Changes to a minibinder against a Clostridium ECF sigma factor

The target was an RNA polymerase sigma-70 factor of the ECF subfamily from Clostridium, or possibly one domain of it. The site was mostly helical, with hydrophobic patches bordered by charged side chains.

Target sequence: MINDENLVSELKKHNKDALAYLIKKYGNILMKVSYSVLEDKETSMECVNDAFLRIWDNIDSFKGENGKFTTWIIVITRRIAIDEFRKNSKKNSNLPLEEAITKSSLDNIETQIEDKEFKDKILEEINSMEPINREIFLRRFFLDQTIKDIATSMNLTVSTISNRILRGKKKLGVLFREEVI

Starting minibinder, 64 residues: ERIKQVIELAKQFMSPDELEAFKKFLANGGEVEGDEELADLLFALYIALAEVVAKNNGDDEDSQ

All structures and outcomes here were predicted by computation, and none was checked by experiment. Each candidate was made from the best design so far, called the parent sequence, and every change was in the binder.

1. The first candidate combined E1D and E18K. Binder E1 had a backbone hydrogen bond to target E179, while E18, in helix 2, lay against target G67 and hydrogen-bonded to T70. In the prediction, the pair appeared highly detrimental to binding. No reliable pose emerged, plausibly because lysine could not accept the hydrogen bonds that glutamate had, though E1D may have contributed.

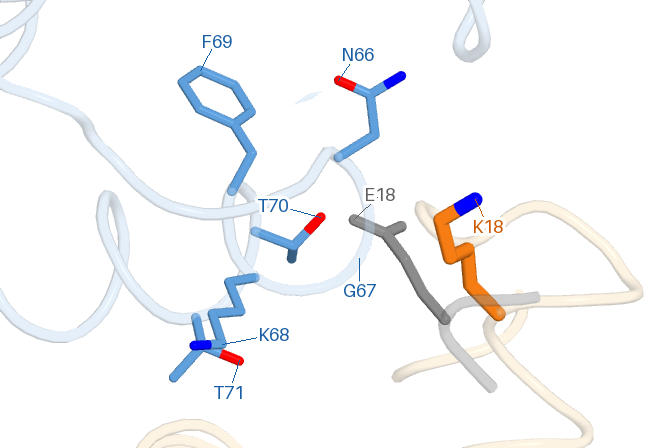
E18K near target G67, T70 and T71, with the old side chain gray, the new one orange and target residues blue. Here and below, any dashes link polar atoms that lie close in one sampled model; only those that persist from model to model count as bonds in the text.

2. E18K came next with L26N, D40P and L45G. Besides E18's bonds to target T70, this involved L26 against target F176, D40's salt bridge to target K169, and L45 against target T71 and I74. Given these changes, the candidate was expected to fall far short of the parent sequence in binding. It could not be placed with confidence; proline and glycine may well have destabilized helix 3.

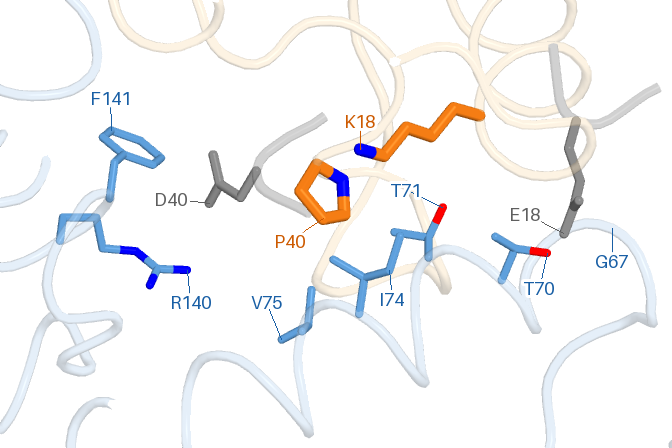
E18K and D40P, overlaid on the earlier pose, with target T70, T71, R140 and F141.

3. E1Y and L49E replaced the residue bonded to target E179 and a helix 3 leucine that grazed target I29. The model suggested that they might render the binder much less potent. Its position became uncertain, perhaps because a carboxylate was costly beside a hydrophobic surface.

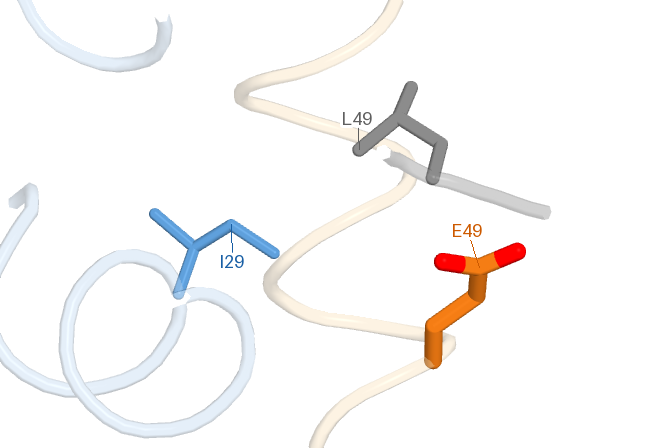
L49E beside target I29, overlaid on the earlier pose.

4. I3R and L45W altered two hydrophobic contacts: I3, in helix 1, with target F176 and E179, and L45 with target T71 and I74. Applied to this binder, they were predicted to be very detrimental. No convincing complex formed, and either a partly buried charge or an oversized ring could have been responsible.

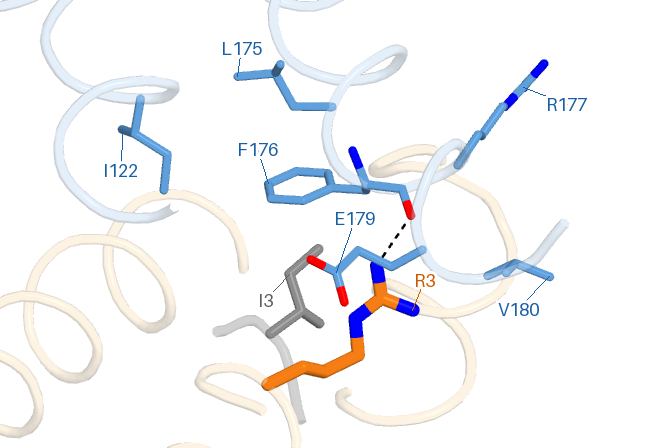
I3R among target I122, F176, E179 and V180.

5. E36Q and N56R both fell in helix 3, where E36 had formed a salt bridge with target K169 and N56 had brushed target K32. Relative to the parent sequence, the modelled candidate probably bound about the same, and it was not kept. Q36 scarcely reached target K169, R56 found no lasting partner, and binder E1 lost its bond to target E179. The bridge seemed dispensable, perhaps because binder D40 paired with the same lysine.

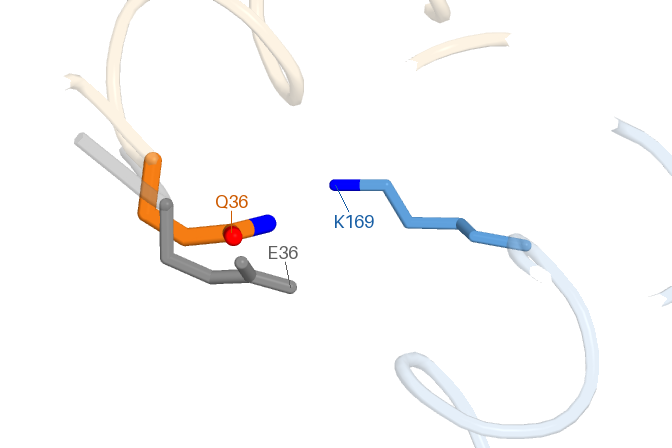
E36Q beside target K169.

6. G29Y and A54V enlarged a loop glycine that skimmed target K169, G173, F176 and R177, and a helix 3 alanine with no consistent contact. It seemed that they left predicted affinity far lower. No dependable pose remained; the loop may have needed glycine's small size or flexibility.

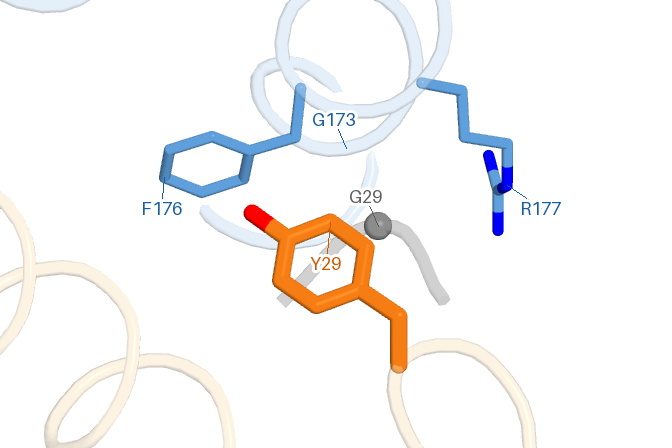
G29Y near target G173, F176 and R177, overlaid on the earlier pose.

7. E1M alone replaced the N-terminal glutamate, whose backbone had bonded to target E179. The change appeared beneficial to computed binding and was carried forward. M1 touched target K121 and E179 only lightly, so new packing hardly explained the gain. Removing a negative charge near that target glutamate was a likelier reason.

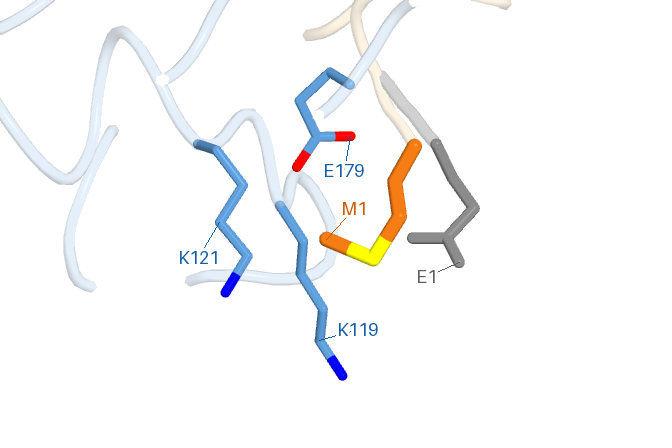
E1M with target K119, K121 and E179.

8. R2D, E18H, G29T and L49Y were tried together. Binder R2 had rested on target K119 and D120, and E18 had bonded to target T70, while G29 and L49 made glancing contacts. This candidate was expected to fall well short of the parent sequence in binding. Its placement was unresolved. An acid beside target D120 and the loss of the binder's E18 carboxylate were both possible causes.

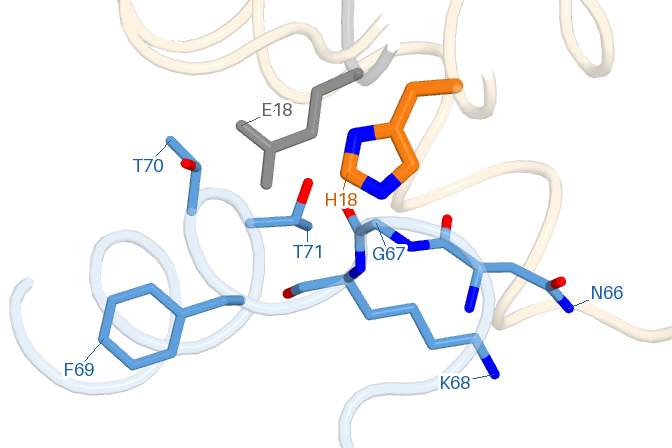
E18H near target G67, T70 and T71, overlaid on the earlier pose.

9. A27Y and D40W put aromatic rings where A27 had brushed target R177 and V180 and D40 had paired with target K169. By prediction, they might have rendered the binder far less potent. No clear binding mode survived, which could have reflected crowding, loss of the salt bridge, or both.

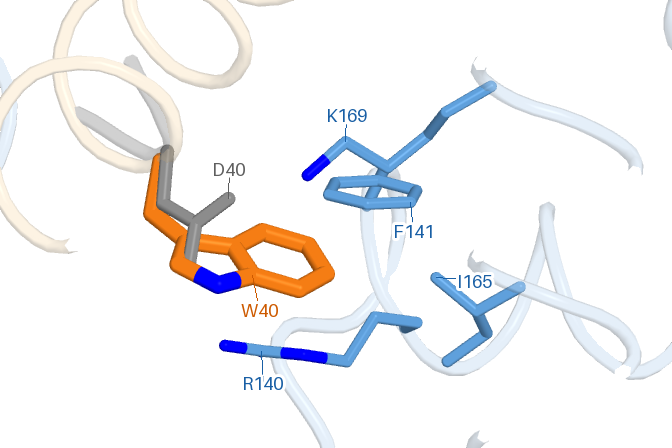
D40W near target R140, F141 and K169, overlaid on the earlier pose.

10. F43M and E51I changed helix 3, where F43 had sat against target F141, K169, L172 and F176, and E51 had paired with target R78 and touched F142. They were predicted to be beneficial for binding, and both were kept. M43 retained the hydrophobic partners, I51 met target L106, I109, L123 and F142, and binder F25 gained contact with target F176. Nonpolar packing may have outweighed the salt bridge, although neither change was tested alone.

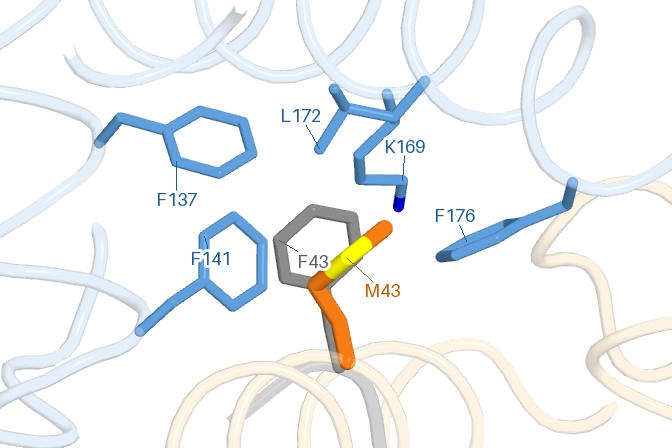
F43M among target F141, K169, L172 and F176.

11. The next candidate carried R2I, F13Y, A21S and A44Q. R2 had engaged target K116 through D120, F13 had lain on target Y26, I29, T70 and I74, A21 had no regular partner, and A44 had a backbone bond to target R78. In the model it probably bound better, and it became the parent sequence. I2 touched target D120, Y13 made backbone hydrogen bonds with target Y26 and T70, Q44 lay on target F141, and S21 stayed free. Binder E18 added bonds to target T71, suggesting better seating that could not be credited to any single change.

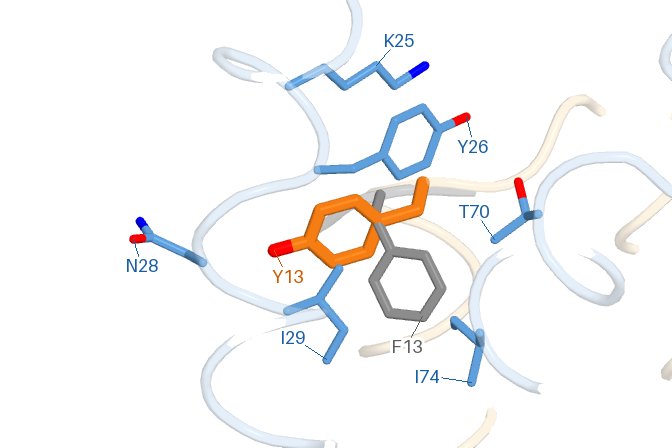
F13Y among target Y26, I29, T70 and I74.

12. M1Y and K55S replaced a light contact with target E179 and a salt bridge to target E39. They seemed to leave computed affinity much lower. Y1 still grazed that first glutamate and S55 just reached target Q112, while binder I2 and Y46 lost contacts with target D120, and F25 with target F176. The bridge may have helped hold the binder in register.

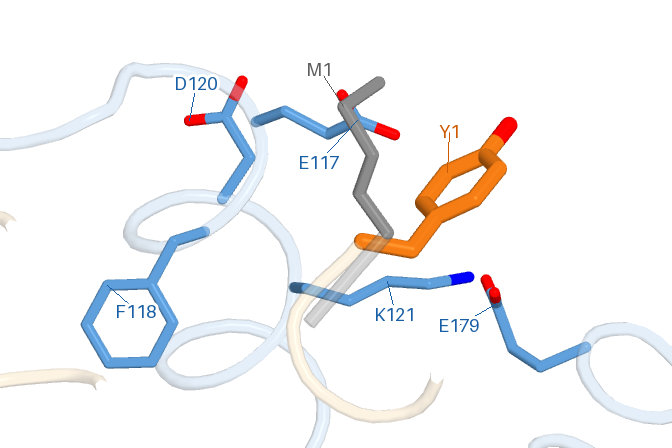
M1Y near target E117, K121 and E179.

13. Y13N and E36W exchanged the ring lying on target Y26 and I29 and an acid paired with target K169. Together they appeared severely detrimental to predicted binding. No trustworthy pose was found. Since that salt bridge had seemed dispensable earlier, the lost ring or the added bulk was the likelier cause.

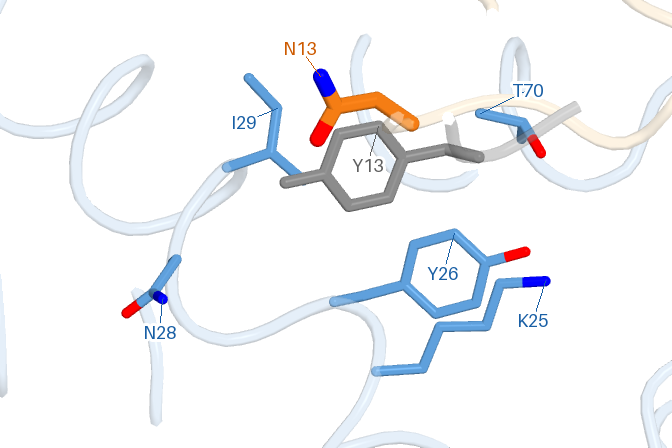
Y13N near target Y26, I29 and T70, overlaid on the earlier pose.

14. M43T shortened the side chain lying against target F141, L172 and F176. The candidate was expected to roughly equal the parent sequence in binding, and methionine stayed. T43 reached only target F141, implying that this pocket did not need complete filling.

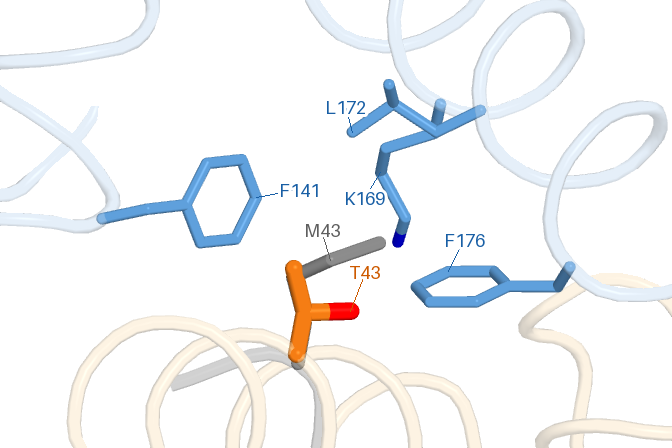
M43T with target F141, K169, L172 and F176.

15. M14H, E18L, L26I and E36Q came together. M14 had touched target T70, E18 had bonded to target T70 and T71, L26 had met target F176 and V180, and E36 had paired with target K169. The calculation suggested that they might render the binder far less potent. The pose was again uncertain. Leucine's inability to make E18's side-chain hydrogen bonds was a plausible cause, though not an isolated one.

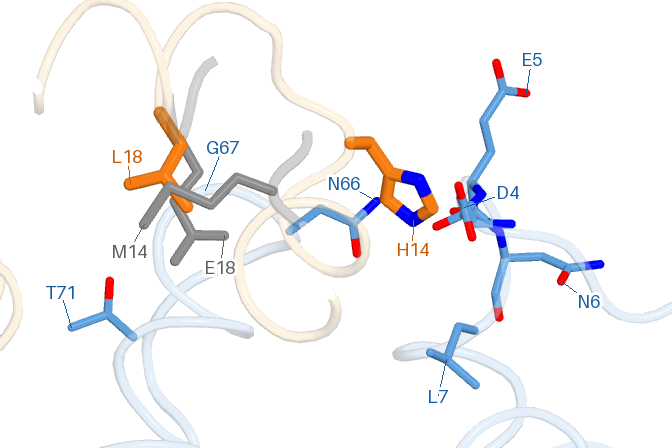
E18L and M14H near target N66, G67 and T71, overlaid on the earlier pose.

16. M1E and Q44A restored two starting residues, where M1 had grazed target E179 and Q44 had rested on target F141. They were predicted to be detrimental to binding. E1 brought its charge close to target E179, and A44 hardly reached target F141, so both repulsion and thinner packing may have counted.

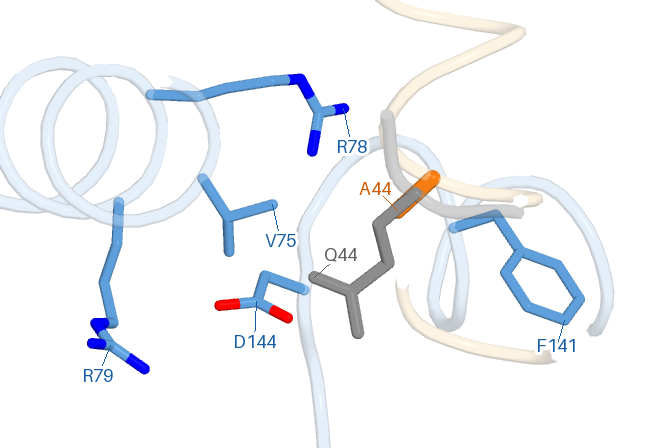
Q44A near target V75, R78 and F141.

17. M1E and Q44A were then joined by I2R and Y13F, at positions that had touched target D120 and target Y26 and I29, respectively. Relative to the parent sequence, this candidate probably bound far worse, as modelled. R2 and F13 kept those partners, but binder E18 lost its contact with target K68 and its bonds to T71. The larger drop suggested that binder I2, Y13 or both mattered, possibly through the seating of E18.

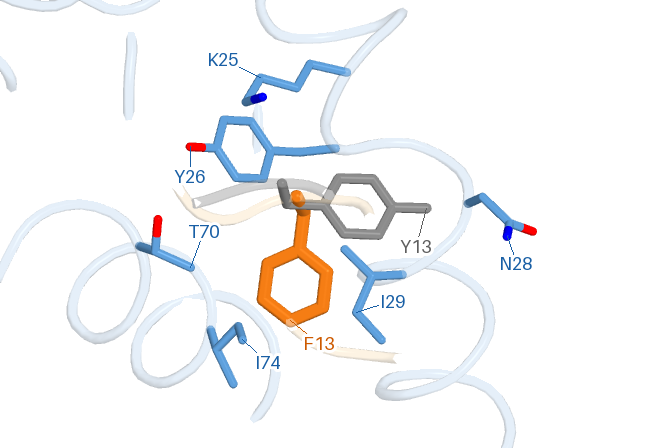
Y13F among target Y26, I29, T70 and I74.

18. Q5R and L42F replaced a helix 1 glutamine without a steady partner and a helix 3 leucine lying on target T71. They seemed to leave predicted affinity higher, and both were kept. R5 formed a salt bridge with target D115, and F42 stayed on target T71. Binder M1 and I2 gained backbone bonds to target E117, while I2 and Y46 lost contacts with target D120, and D35 its bridge to target K68. The new charge pair may have repositioned the N-terminus, though F42 could also have helped.

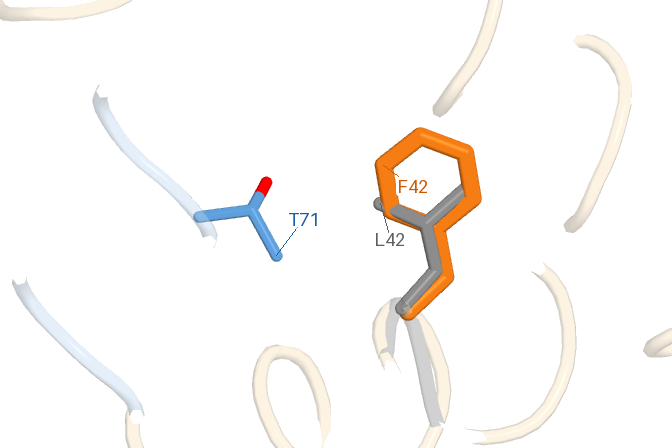
L42F beside target T71.

This last candidate was the best overall and was predicted to bind far better than the start, with a confidently modelled interface. It carried E1M, R2I, Q5R, F13Y, A21S, L42F, F43M, A44Q and E51I.

Final sequence: MIIKRVIELAKQYMSPDELESFKKFLANGGEVEGDEELADLFMQLYIALAIVVAKNNGDDEDSQ

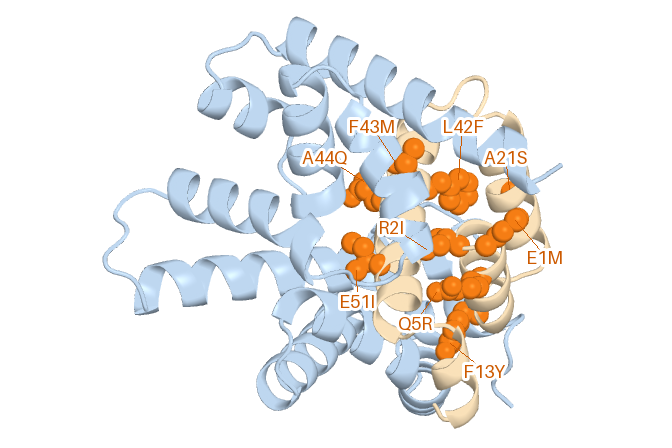
The whole final complex, with the target pale blue, the binder pale orange and side chains that differ from the start as orange spheres.

The predictions favored a broad hydrophobic face on the binder. I3, F25, L26 and Y46 gathered around target F176, I47 and I51 covered target F142, I2 met target F118 and I122, and L41, F42 and L45 lay on target T71. An aromatic residue at binder position 13 suited target Y26 and I29. Beside target F141, binder position 43 accepted methionine or threonine, and the better designs had glutamine at 44.

Around that face, the predictions favored matched polar partners: binder E18 hydrogen-bonded to target T70 and T71, and binder R5, D40 and K55 paired with target D115, K169 and E39, respectively. The binder's second acid at 36 seemed optional, and methionine was preferred to glutamate at position 1, near target E179. They argued against replacing binder E18 or G29, putting charges at 3 or 49, adding tryptophan at 36, 40 or 45, and placing proline or glycine within helix 3, although each of those warnings came from candidates with several changes.